The starting design is a 64-residue minibinder whose two helices lie against a globin domain-containing protein from Arachis. The structures are predictions, and every statement about better or worse binding comes from a computed assessment of their interfaces, not from measurement.

Target sequence: MSTLEARAFTEEQEALVVKSWNVMKKNSAELGFKFFLKIFEIAPSAQKLFSFLKDSKVPLEQNPKLKTHAVTVFVMTCESAVQLRKAGKVTVRESNLKKMGATHFRVGVVDAHYEVTKFALLETIKEAVPEMWSPAMKEAWSEAYDQLVGAIKSEMKPSA

Starting binder sequence: SRAREFLRLFIEAWRYYELLAAASAARDRASSPEDRRAIDRFKERVERALDRVFDRFMRLFRAQ

Predicted complex (target, then binder):
């Protein structure tokens, strides 16, 4: 499905995402780790992706490689979503390339983590900035994430 | 543009994650210790490549 078509991102949604990210980025190490723990809680098998977790005898909270990895993924996700919005790149409604490219690339190995990652992200934000959390904030981050994933899929090649 | 650079790095990371997922599935099906070790070495190479993408991303992020 192309969620980028005919969708608009309001100035209010952008402001909510930008302001909340500016607050959260000051604690990105802690939030990144919590984000990954939520992913592992929902999908424990995701731990199998990482060689550095396979032989570890220490709790996840004490694994320095996991902490560095999780922080970076969290920052990549949030910053990329914000930067896409700040650049003024809204949904390109008319694009024959989008119709063909995004669909073809969905034949890739794994698209299953989309829903797990989105849920974990939204829960992390909710816990990180409860004073800013609202249905409007949830919708803004949900849309920002959807547009980021859509842009990624539209830029990926049909074959590797 | 800065947004395009961030997006490109995210796409590279996403592709490496797809490789890790495929390798993990192959490892679950592998019947020999030799095959599992080979898959583990492959995953370690992919993880090192992913680390380089992460380093480039964080340098770009910190430069702003």
């Amino acid at each position: 499905m192309s969620t980028l078509e005919a969708r608009a991102f309001t100035e209010e949604q952008e402001a909510l995402v930008v302001k909340s990210w500016n607050v959260m980025k000051k604690n990105s190490a802690e939030l990144g780790f919590k984000f990954f723990l939520k992913i592992f809680e929902i999908a424990p098998s995701a731990q199998k992706l990482f060689s550095f977790l396979k032989d570890s005898k220490v709790p996840l909270e004490q694994n320095p490689k996991l902490k560095t990895h999780a922080v970076t993924v969290f920052v990549m996700t949030c910053e990329s979503a914000v930067q896409l919005r700040k650049a003024g790149k809204v949904t390109v409604r008319e694009s024959n390339l989008k119709k063909m490219g995004a669909t073809h690339f969905r034949v890739g190995v794994v698209d299953a983590h989309y829903e797990v990652t989105k849920f974990a992200l939204l829960e992390t934000i909710k816990e990180a900035v409860p004073e800013m959390w609202s249905p409007a904030m949830k919708e803004a981050w949900s849309e920002a994430y959807d547009q980021l994933v859509g842009a990624i899929k539209s830029e990926m090649k049909p074959s590797a | 543009s800065r947004a395009r650079e961030f997006l490109r790095l995210f796409i590279e990371a996403w592709r490496y994650y797809e490789l890790l997922a495929a390798a993990s599935a192959a490892r679950d099906r592998a019947s020999s210790p030799e095959d599992r070790r080979a898959i583990d070495r492959f995953k370690e190479r992919v993880e090192r490549a992913l680390d380089r993408v992460f380093d480039r991303f964080m340098r770009l992020f910190r430069a702003q």

On the first helix, binder L7, F10, I11 and W14 cover a largely nonpolar surface that includes target M76, L148, I152 and M156. On the second, binder F54, F57, M58 and F61 follow the target helix from H69 to E79. Polar binder residues around the turn meet target K48, S51 and K54. This design is the first template, and a variant replaces it only when predicted to bind better.

Round 1 makes the swap K43Q, and predicted binding is unchanged. The lysine hydrogen bonds to the backbone of target K48 and L49, whereas glutamine bonds to target K54. Binder S24 also loses its backbone bond to target K48. One polar arrangement seems about as good as the other, and the template stays.

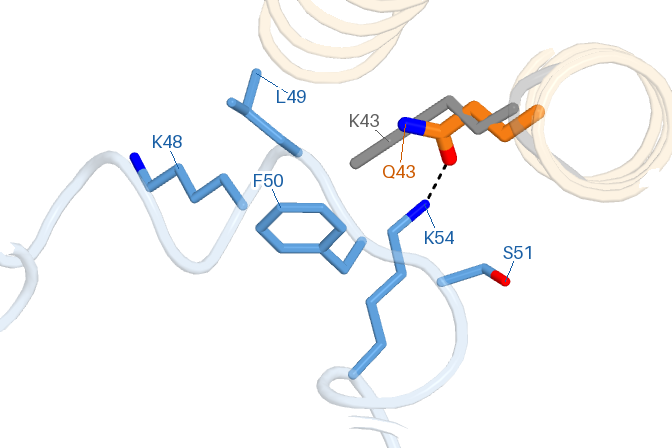
K43Q beside target K48, L49, S51 and K54, with the old side chain in gray, the new one in orange and target residues in blue. Dashes in these pictures mark polar contacts in a single prediction; some don't hold up in repeat predictions, and the text doesn't count them.

In round 2, L9M is predicted to be harmless. Leucine and methionine both only graze target M76, so little apparently depends on the choice. The swap is not kept.

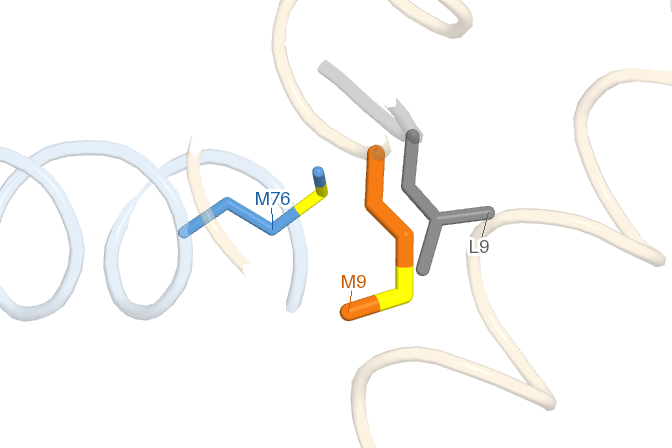
L9M next to target M76.

Round 3 introduces F61Y, which improves predicted binding and enters the template. Phenylalanine lies against target W21, K25, V75 and E79, while tyrosine retains only V75 and E79. Other contacts lapse too, including the salt bridge from binder D28 to target K48. A ring with a hydroxyl could suit a site that is part nonpolar and part charged, but the contacts do not explain the gain.

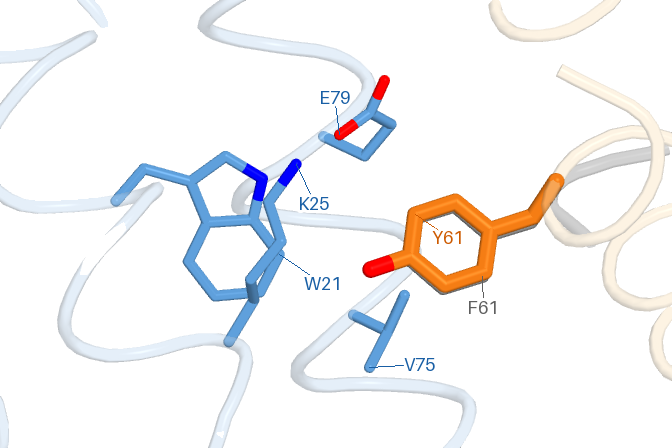
F61Y with target W21, K25, V75 and E79.

Round 4 combines F6Q and F54W, and the variant is predicted to bind more weakly. Binder F6 rests on target E79 and Q83, whereas glutamine only brushes E79 and S80. Tryptophan at binder position 54 keeps target H69, T72 and M76 but loses V73. Either the lost ring or the enlarged one could be responsible, and both are discarded.

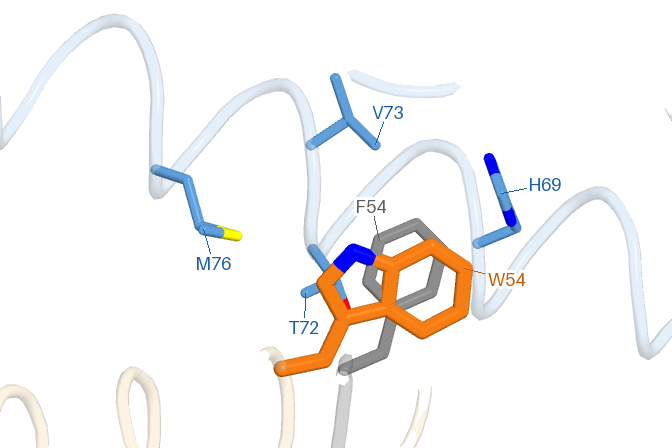
F54W among target H69, T72, V73 and M76.

With Y61L in round 5, predicted binding is sharply reduced. Leucine still reaches target E79 but no longer V75, and binder M58 loses target T72. Phenylalanine and tyrosine both span V75 and E79, which suggests that this site needs the reach and flat face of an aromatic ring. Tyrosine stays.

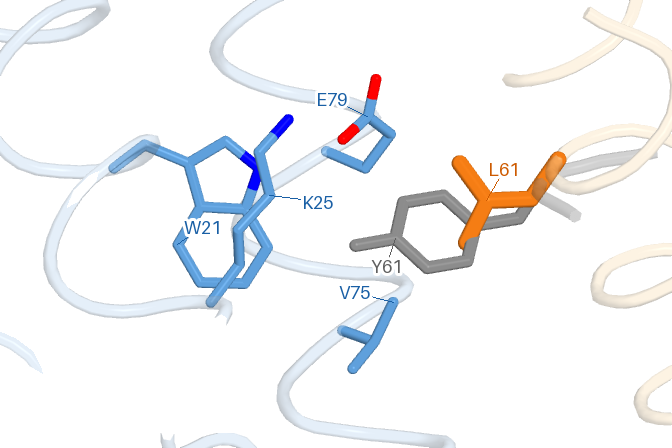
Y61L with target W21, K25, V75 and E79.

A22E, in round 6, leaves predicted binding unchanged. Alanine has only marginal contact with target R106, and glutamate has just as little with target T103. The new charge finds no salt bridge, and the template keeps alanine.

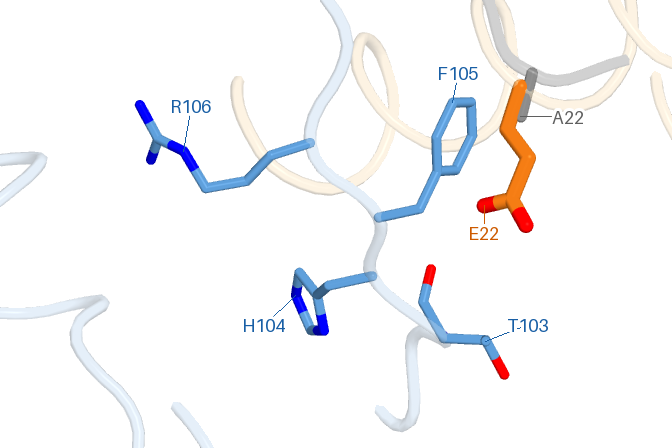
A22E near target T103, H104, F105 and R106.

Round 7 pairs R15A with E47V and is predicted to be harmful. Binder R15 lies along target M156, which alanine scarcely reaches. Binder E47 hydrogen bonds to the side chain and backbone of target S51; valine cannot, and instead meets target F52. Both losses are plausible causes, and neither swap is retained.

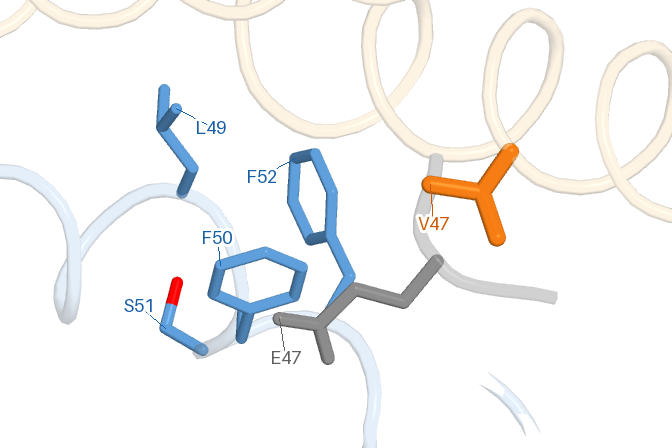
E47V beside target L49, F50, S51 and F52.

In round 8, R15D alone reduces predicted binding and is dropped. Like alanine, aspartate makes little contact with target M156. Arginine's long aliphatic stem probably supplies a surface for the methionine that short side chains lack, though the reversed charge may also matter.

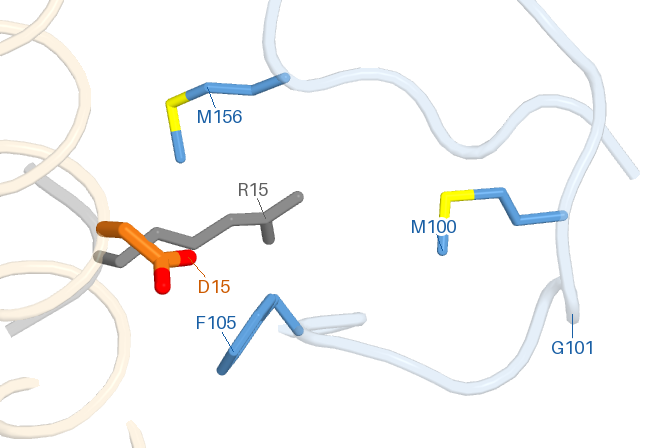
R15D with target M100, G101, F105 and M156.

Round 9 brings I11M and K43Y, a combination predicted to bind more weakly. Binder I11 touches target I152, E155 and M156, while methionine keeps only I152 and shifts toward target L4 and V92. Tyrosine at binder position 43 holds the backbone bond to target L49 but not K48, and binder D40 loses its salt bridge to target K54. With both regions disturbed, the cost cannot be assigned to one swap. The template stands.

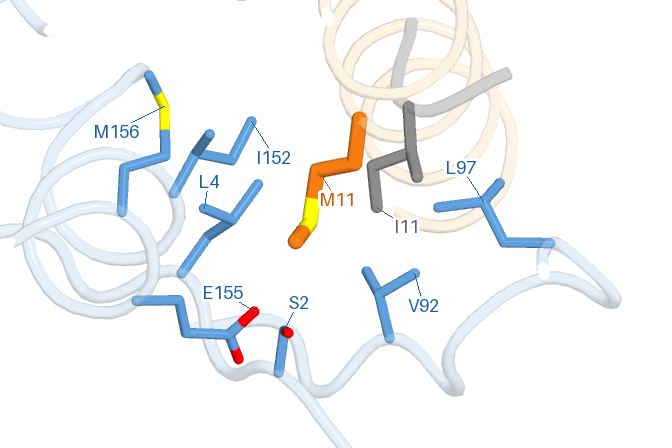
I11M with target L4, V92, I152, E155 and M156.

The round 10 swap, V53D, is predicted to be harmful. Valine is only at the fringe of target M76, and aspartate makes no consistent target contact. So small a loss hardly explains the result; aspartate may instead unsettle the binder, since it favors helices poorly and is costly to bury. Valine is retained.

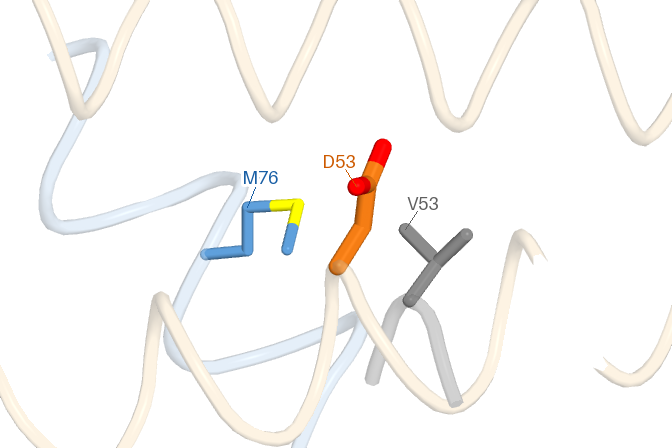
V53D near target M76.

Round 11 applies R8D and A13L, with no change in predicted binding. Binder position 8 trades contact with target V92 for a salt bridge to target R93, but its new negative charge sits near target E155. Leucine at binder position 13 adds target V73 to the M76 contact that alanine makes. Gains and costs may cancel, and the pair is not adopted.

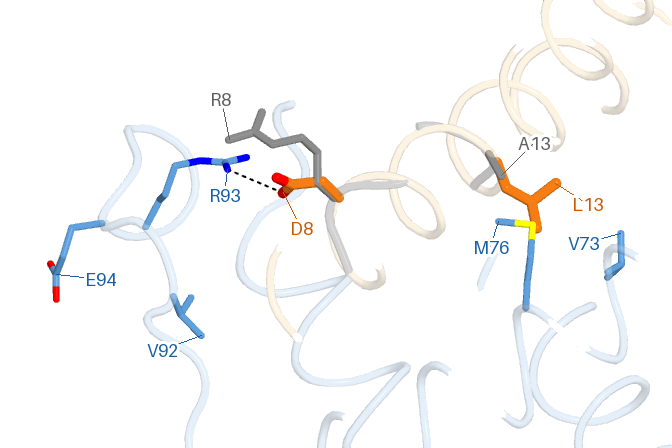
R8D and A13L with target V73, M76, V92 and R93.

Round 12 joins D40E and Q64R, and predicted binding is reduced. The longer acid at binder position 40 gives up the salt bridge to target K54, resting against that lysine and hydrogen bonding to target S51. At the binder's terminus, glutamine bonds to target E79, but arginine finds no lasting partner despite its complementary charge. Either lost interaction could matter, and the template is kept.

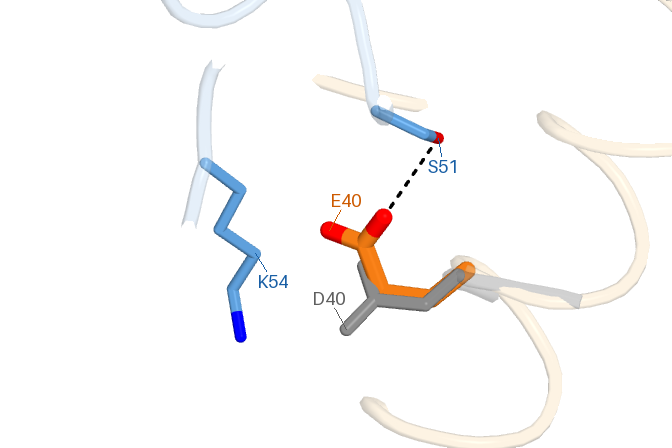
D40E beside target S51 and K54.

F54D, in round 13, is predicted to weaken binding. Phenylalanine fills the space among target H69, T72, V73 and M76. Aspartate hydrogen bonds to H69 and touches T72 but leaves V73 and M76, and the bond apparently cannot repay the lost nonpolar contact. The template keeps F54, the only residue tried here that reaches target V73.

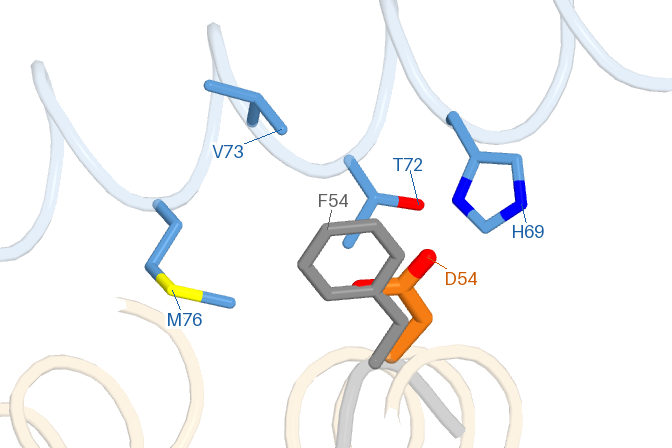
F54D among target H69, T72, V73 and M76.

Round 14 carries L7I and Y17L, and the variant is predicted to bind more tightly. Binder position 7 moves from target V92, A151 and I152 to S80, L84, A87 and V90, while binder A3 and R4 settle against target A87. Leucine at binder position 17 keeps contact with target F50 but lacks tyrosine's hydrogen bond to target H69. The branched isoleucine may seat the start of the helix better, although the two swaps are not tested separately. Both enter the template.

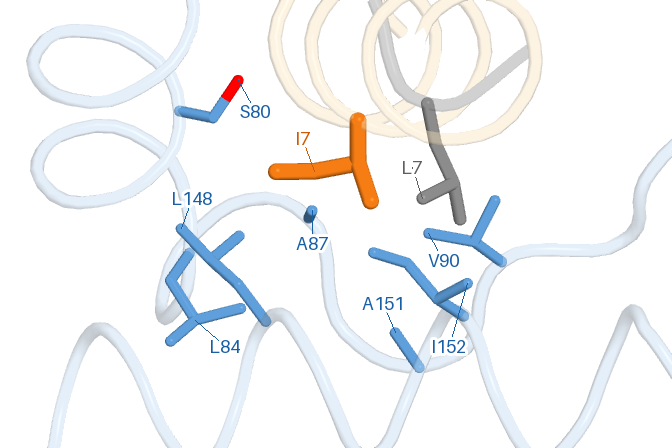
L7I with target S80, L84, A87, V90, A151 and I152.

In round 15, F42E and K43Q together are predicted to be harmless. Binder F42 lies against target A102 and F105; glutamate keeps F105, adds G101 and hydrogen bonds to H104. Glutamine at binder position 43 exchanges the backbone bond to target K48 for bonds to target L49 and K54. This region seems to accept polar alternatives without rewarding them, and neither is carried forward.

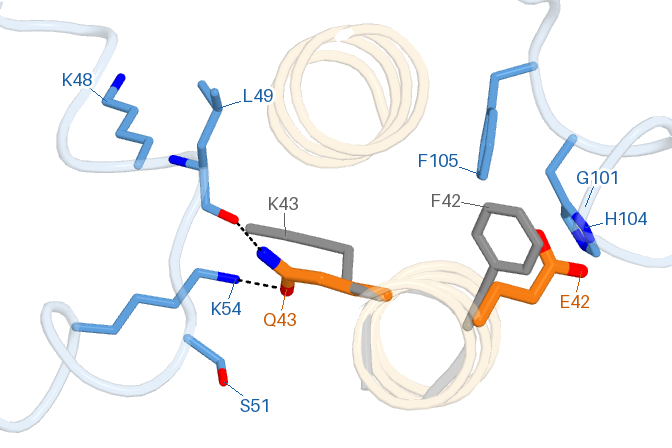
F42E and K43Q with target K48, L49, K54, G101, H104 and F105.

Predicted binding is unchanged by L20N in round 16. Leucine only skims target L49, while asparagine hydrogen bonds to its backbone. Contacts lost elsewhere, including that of binder A21 with the same target leucine, may offset the bond. The template is unaltered.

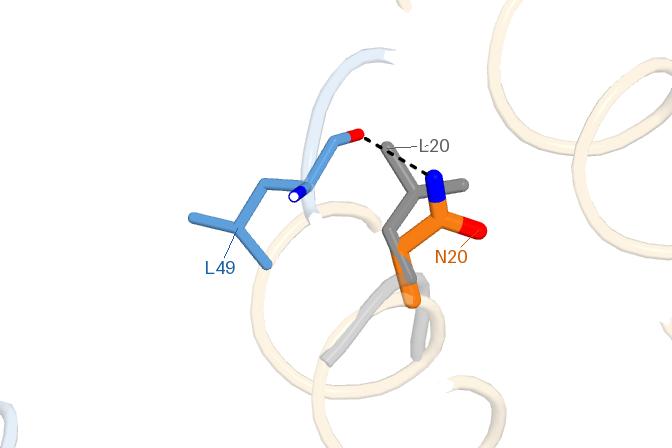
L20N next to target L49.

Round 17 combines R27Q and D40E, which are predicted to be harmless. Glutamine removes the binder's positive charge near target K54, while glutamate loses the salt bridge to it, so relieved repulsion may balance lost attraction. Tolerance of D40E here hints that Q64R was the costly swap in round 12, though the partner swap and template differ. The pair is not kept.

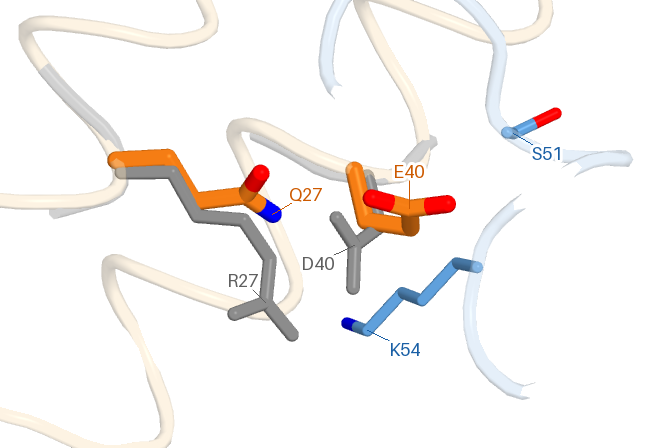
R27Q and D40E near target S51 and K54.

The best design overall is the template from round 14, carrying L7I, Y17L and F61Y. It is predicted to bind more tightly than the starting design, and its interface is modelled with confidence.

Final binder sequence: SRAREFIRLFIEAWRYLELLAAASAARDRASSPEDRRAIDRFKERVERALDRVFDRFMRLYRAQ

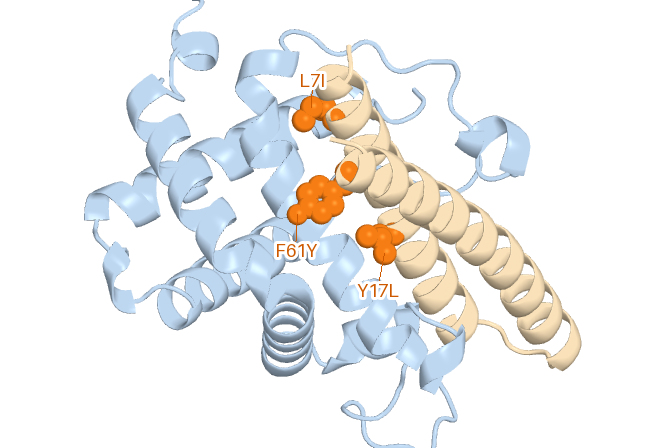
The final complex, with the target in pale blue, the binder in pale orange and side chains that differ from the start as orange spheres.

Against this target, the predictions favor a mostly nonpolar interface with aromatic residues on the second helix. Binder position 61 does best with tyrosine across target V75 and E79, and position 54 with phenylalanine against target V73 and M76. On the first helix, they favor isoleucine at position 7, near target L84 and V90, together with leucine at 17 against target F50, and the long arginine at 15 beside target M156. Binder F10, W14 and F57 also carry the modelled interface but are never varied. Binder F6, I11, E47 and Q64 are sensible to keep, though the evidence comes only from paired swaps.

Binder positions 9, 20 and 22 tolerate the alternatives tried, as does 43 with glutamine, and a new hydrogen bond or salt bridge is no guarantee of better predicted binding. The predictions argue against aspartate at binder positions 15, 53 and 54, and most strongly against replacing the ring at 61 with leucine.